The target is a hemerythrin-like domain-containing protein from Sphingobacterium.

Target sequence: MEKFEDQWQDDDADVGRKVREATFNDEEIGRLREKLKSLLVKFAEHKLIEGELYPFFRDQKVQEEYDHTVLLIEKRHAEIKELFSVKDN

Starting nanobody, numbered sequentially along the chain: EVQLVESGGGLVQPGGSLRLSCAASGFDFDSYDMSWVRQAPGKGLEWIGRITFFDFTYYNPSLKSLVTISRDNSKNTLYLQMNSLRAEDTATYYCATPARPGRLLTGMDYWGQGTTVTVSS

All structures and outcomes described here are model predictions, not experimental measurements.

Trial 1 makes D30M/L105R, in CDR1 and CDR3. With both in place, the binder is predicted to outbind the starting design. Binder D30 has a backbone hydrogen bond to target R33, whereas M30 lies against target R20, T23 and H77. Position 105 moves from target Y54 to I49. Elsewhere, binder N76 meets target R20, and binder T106 gains a backbone hydrogen bond to target Y54. A flexible, nonpolar methionine may cover its patch better than a short carboxylate, but neither change is tested alone. Both carry forward, and this design becomes the reference, the best so far.

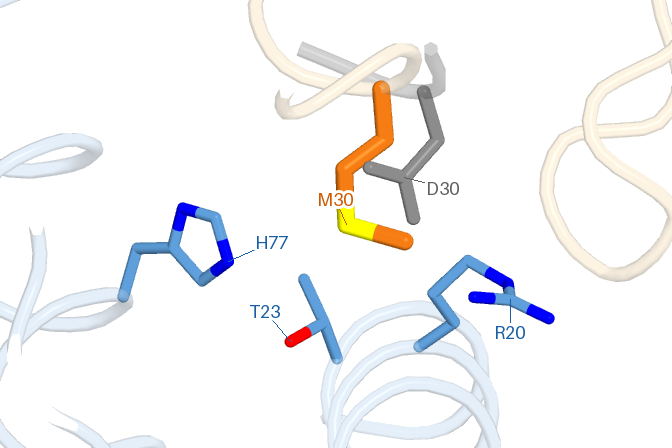
D30M beside target R20, T23 and H77, with the old side chain in gray, the new one in orange and target residues in blue. These views use one predicted model apiece and draw its polar contacts as dashes; the text follows the consensus of the predictions, so the two can differ.

Trial 2 enters R50A/T106L, in CDR2 and CDR3; relative to the reference, predicted binding deteriorates. Binder R50 forms a salt bridge with target E52, hydrogen-bonds to the backbone of L53 and rests on Y54. Alanine does none of this. Binder L106 only grazes the same stretch, without the backbone hydrogen bond that T106 makes, and binder R105 leaves target I49. Lost polar pairing is the likely cost, though it cannot be divided between the changes. Neither is kept.

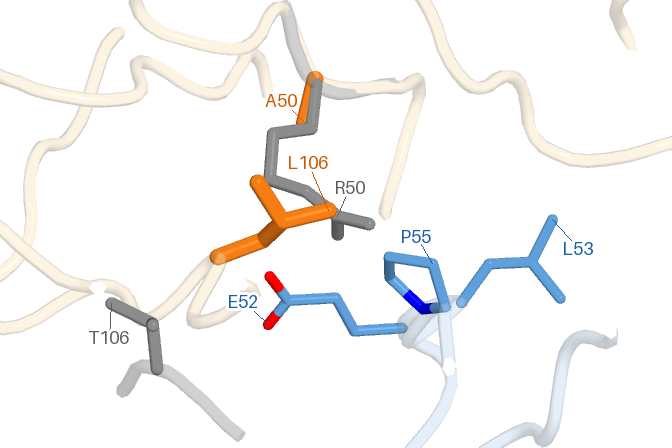
R50A/T106L near target E52, L53 and P55, with the old binder laid onto the new pose.

When it comes to R50K/D55E, both in CDR2, modelled binding in trial 3 gets worse. Each change preserves charge but loses its partner. Binder K50 merely brushes target P55, giving up arginine's links to E52, L53 and Y54. Binder D55 has a salt bridge to target R33, while the longer E55 sits loosely near target F24 and K37. The backbone hydrogen bond between binder F53 and target R33 also goes. Reach and geometry seem to matter beyond charge alone, and the reference stands.

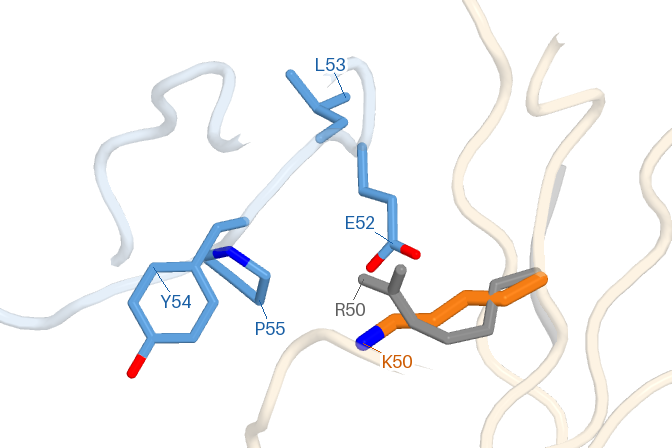
R50K with target E52, L53, Y54 and P55.

With the CDR1 change S31F in place in trial 4, the binder is expected to match the reference. Serine hardly reaches target H77, while phenylalanine settles against T23, I73 and H77. However, binder M30 loses target R20 and H77, and binder D28 loses its salt bridge to target K81. The ring's new packing may be offset by what its neighbors give up. The change is not adopted here.

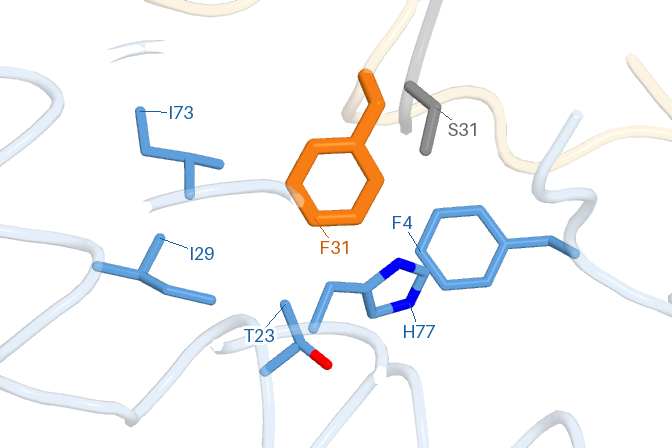
S31F among target F4, T23, I29, I73 and H77.

Trial 5 enters F56W/T106F, in CDR2 and CDR3; against the reference, computed binding declines. Binder W56 covers the same target residues as phenylalanine, K37, L40 and V41, so the larger ring finds no new partner. Binder F106 trades the backbone hydrogen bond to target Y54 for a glancing contact, and binder R50 loses its bond to the backbone of target L53. As in trial 2, a bulky nonpolar residue at 106 accompanies lost hydrogen bonds, although a second change clouds both cases. The pair is dropped.

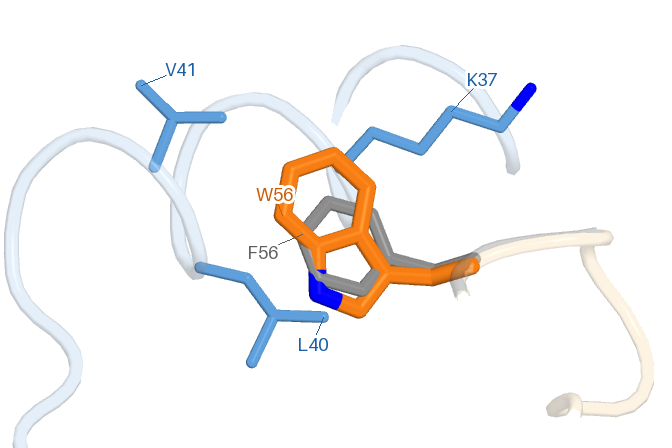
F56W against target K37, L40 and V41.

As for S31F/F54L, spanning CDR1 and CDR2 in trial 6, predicted binding gets better. Binder F31 again meets target T23, I73 and H77. Binder L54 keeps target R33, L36 and K37 but releases L40 and Y66. Binder Y58 gains a hydrogen bond to target H46 and contact with L53, and binder D28 reaches target H77, while binder M30 and F53 shed some packing. Since S31F alone is neutral on the same reference, the gain points to F54L, by itself or together with F31. The smaller leucine may let the surrounding interface seat better. Both changes join the reference.

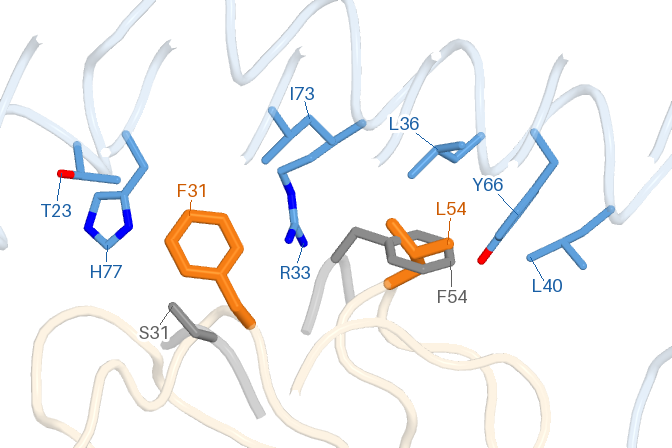
S31F/F54L with target T23, R33, L36, L40, Y66, I73 and H77.

With Y58Q/G102D in place in CDR2 and CDR3, the binder of trial 7 is predicted to fall far short of the reference. Binder Y58 hydrogen-bonds to target H46 and lays its ring against H46, L53 and P55, which glutamine only skims. Binder D102 gains contact with target V70 but brings a negative charge close to target E74. Lost aromatic packing and charge repulsion are both plausible causes, and the trial does not separate them. Both changes are discarded.

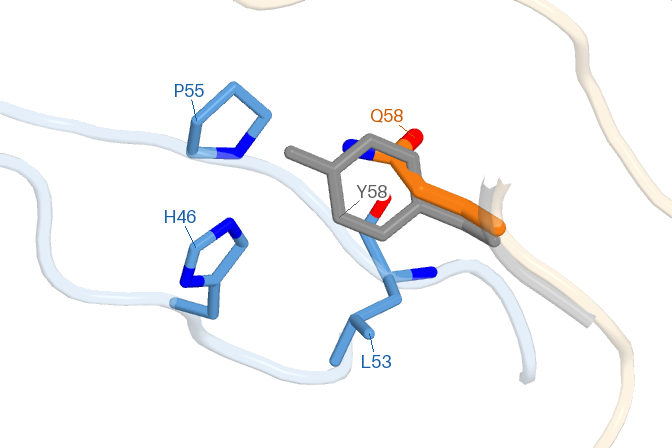
Y58Q beside target H46, L53 and P55.

Trial 8 enters G26E in CDR1; relative to the reference, modelled binding is essentially unchanged. Neither glycine nor glutamate holds a lasting contact with the target, which probably explains why the added charge is tolerated. Binder M30 picks up target F24 without evident benefit, and the reference keeps G26.

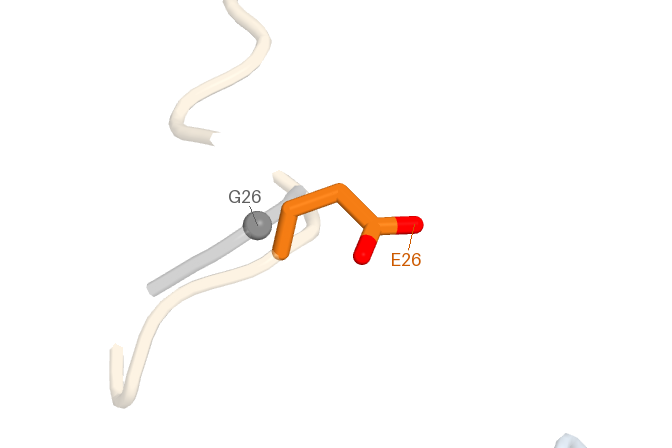
G26E, with no target residue near enough to be drawn.

When it comes to L54W in CDR2, computed binding in trial 9 gets much worse. Tryptophan retains target R33, L36 and K37 and recovers L40 and Y66, and binder F53 regains target I73. Yet the salt bridge from binder R50 to target E52 disappears, as does the hydrogen bond from binder Y58 to target H46. A large ring here may shift the binder enough to spoil polar contacts elsewhere, which would also fit leucine's apparent advantage over phenylalanine. Touching more of the target need not mean a better fit, and L54 stays.

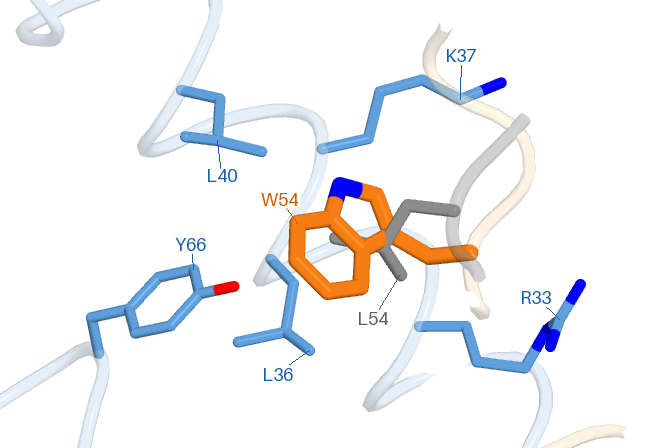
L54W among target R33, L36, K37, L40 and Y66.

With G102M in place in CDR3, the binder of trial 10 is expected to outbind the reference. Glycine scarcely meets target V70, whereas methionine extends along V70, I73 and E74 on the target helix. Binder M30 also gains target F24 and a backbone hydrogen bond to R33, while binder D55 loses its salt bridge to that arginine. The likely benefit is that methionine covers a nonpolar patch without the charge that aspartate places near target E74 in trial 7. G102M is carried into the reference.

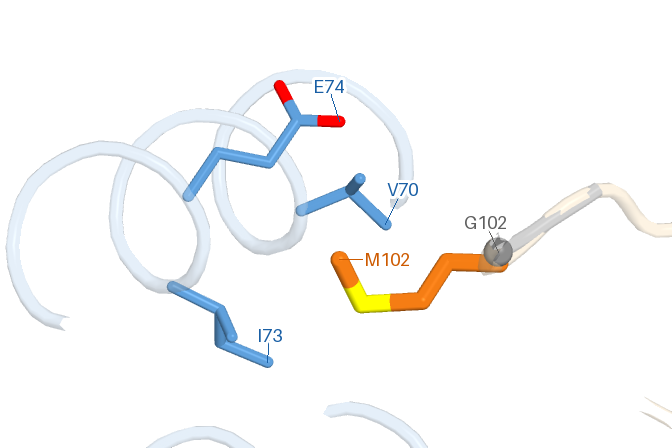
G102M alongside target V70, I73 and E74.

Trial 11 enters F31S/L104I, in CDR1 and CDR3; relative to the reference, predicted binding deteriorates sharply. Serine gives up the ring's packing with target T23, I29, I73 and H77, and binder D28 loses its salt bridge to target K81. Binder I104 keeps target F57 and Y66 and adds P55, while binder R103 pairs with target E74. The vacated patch is a tempting explanation, but serine and phenylalanine perform alike on the earlier reference of trial 4. Either F31 matters more in this setting or the beta-branched isoleucine has a cost that the contacts do not show. Neither change is retained.

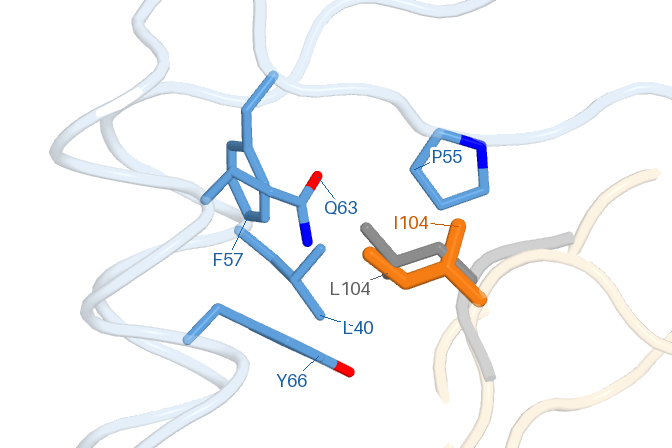
L104I with target L40, P55, F57, Q63 and Y66.

As for F31L in CDR1, modelled binding in trial 12 stays about where it is. Leucine holds target H77 but lets go of T23, I29 and I73. Binder D28 exchanges its salt bridge to target K81 for a hydrogen bond to H77, and binder D55 and R103 form salt bridges with target R33 and E74, respectively. These polar gains may compensate for the reduced packing, so the aromatic ring does not seem essential. The reference keeps F31.

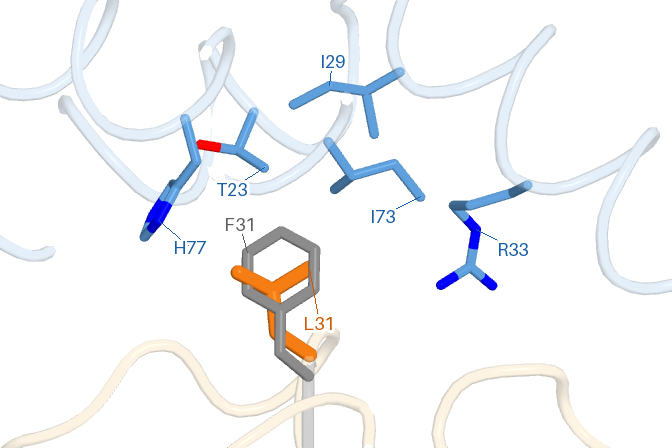
F31L near target T23, I29, R33, I73 and H77.

With the CDR2 pair F53I/L54S in place in trial 13, the binder is predicted to underperform the reference by a wide margin. Binder I53 preserves both the backbone hydrogen bond to target R33 and the contact with L36. Binder S54 keeps only target K37, losing R33 and L36, and binder M30 loses its backbone hydrogen bond to target R33. The contacts cast more suspicion on the small, polar serine, though this trial alone cannot assign the loss. The reference is unchanged.

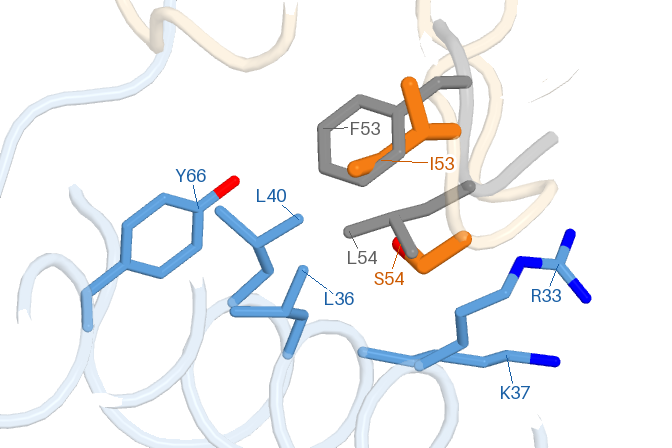
F53I/L54S facing target R33, L36, K37, L40 and Y66.

Trial 14 enters M30W in CDR1; against the reference, computed binding holds roughly level. Tryptophan keeps target T23, F24 and R33 and adds I29, but lacks methionine's backbone hydrogen bond to R33. Binder F31 loses target I29 at the same time, so that contact simply passes between neighbors. The site appears to have room for bulk without rewarding it, and M30 remains.

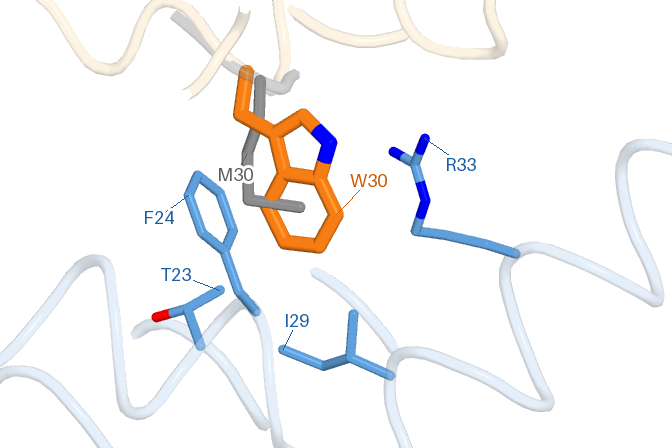
M30W against target T23, F24, I29 and R33.

When it comes to F31W/F53M, in CDR1 and CDR2, predicted binding in trial 15 gets worse. Binder W31 swaps target T23 for R33, keeps I29, I73 and H77, and adds a hydrogen bond to H77. Binder M53 retains the backbone hydrogen bond to target R33 but loses L36, and binder M30 comes away from target F24 and R33. The indole may crowd its neighbor, or methionine may cover target L36 too poorly. Both changes are left behind.

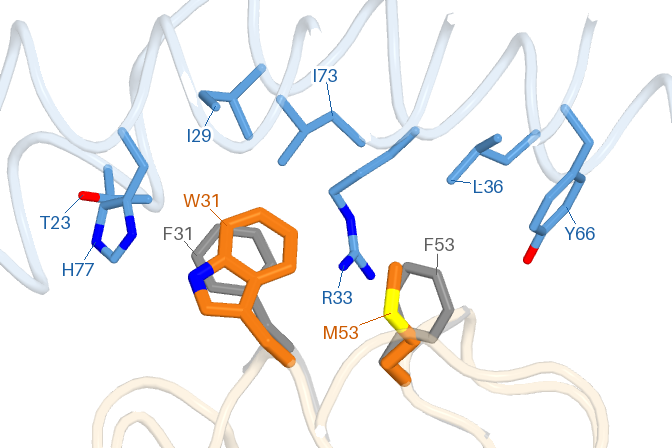
F31W/F53M with target T23, I29, R33, L36, Y66, I73 and H77.

With L54S alone in place in CDR2, the binder of trial 16 is expected to fall far below the reference. Leucine's packing against target R33, L36 and K37 gives way to faint contact with those residues and L40. A restored salt bridge between binder D55 and target R33 does not make up for it. Serine alone could therefore account for trial 13. Taken with phenylalanine and tryptophan, it suggests that this site needs nonpolar bulk within a narrow size range. L54 is retained.

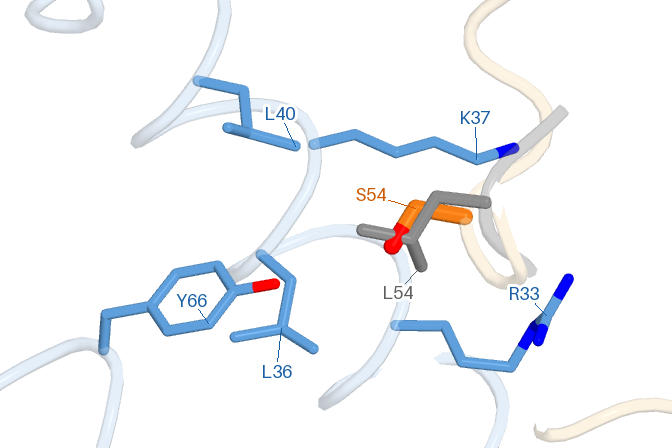
L54S among target R33, L36, K37, L40 and Y66.

The best design overall is the reference set in trial 10. It carries D30M/S31F/F54L/G102M/L105R, has a confidently modelled interface and is predicted to bind far better than the starting nanobody.

Final sequence: EVQLVESGGGLVQPGGSLRLSCAASGFDFMFYDMSWVRQAPGKGLEWIGRITFLDFTYYNPSLKSLVTISRDNSKNTLYLQMNSLRAEDTATYYCATPARPMRLRTGMDYWGQGTTVTVSS

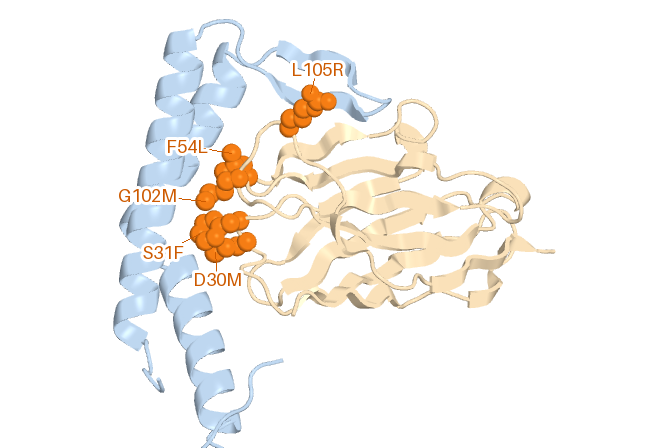
The whole final complex, with the target in pale blue, the binder in pale orange and side chains that differ from the start as orange spheres.

The predictions favor a binder that lays well-sized nonpolar side chains on the target's helices while preserving polar contacts with its strands. The clearest preferences are leucine at binder position 54, against target R33, L36 and K37, and methionine at 102, along target V70, I73 and E74. CDR1 is more permissive, accepting methionine or tryptophan at 30 and phenylalanine or leucine at 31. Binder F53, F56 and L104 complete the nonpolar surface, and binder R105 rests on target I49 and Y54, though none of these is varied alone.

Along the strands, the predictions favor keeping binder R50 for target E52 and L53, binder Y58 for target H46 and P55, and binder T106 for the backbone hydrogen bond to target Y54. That advice rests on paired changes, as do the cautions against an acid at binder position 102 and bulky nonpolar residues at 106. The firmest predicted warning concerns binder position 54, where both a small polar serine and an oversized tryptophan are best avoided.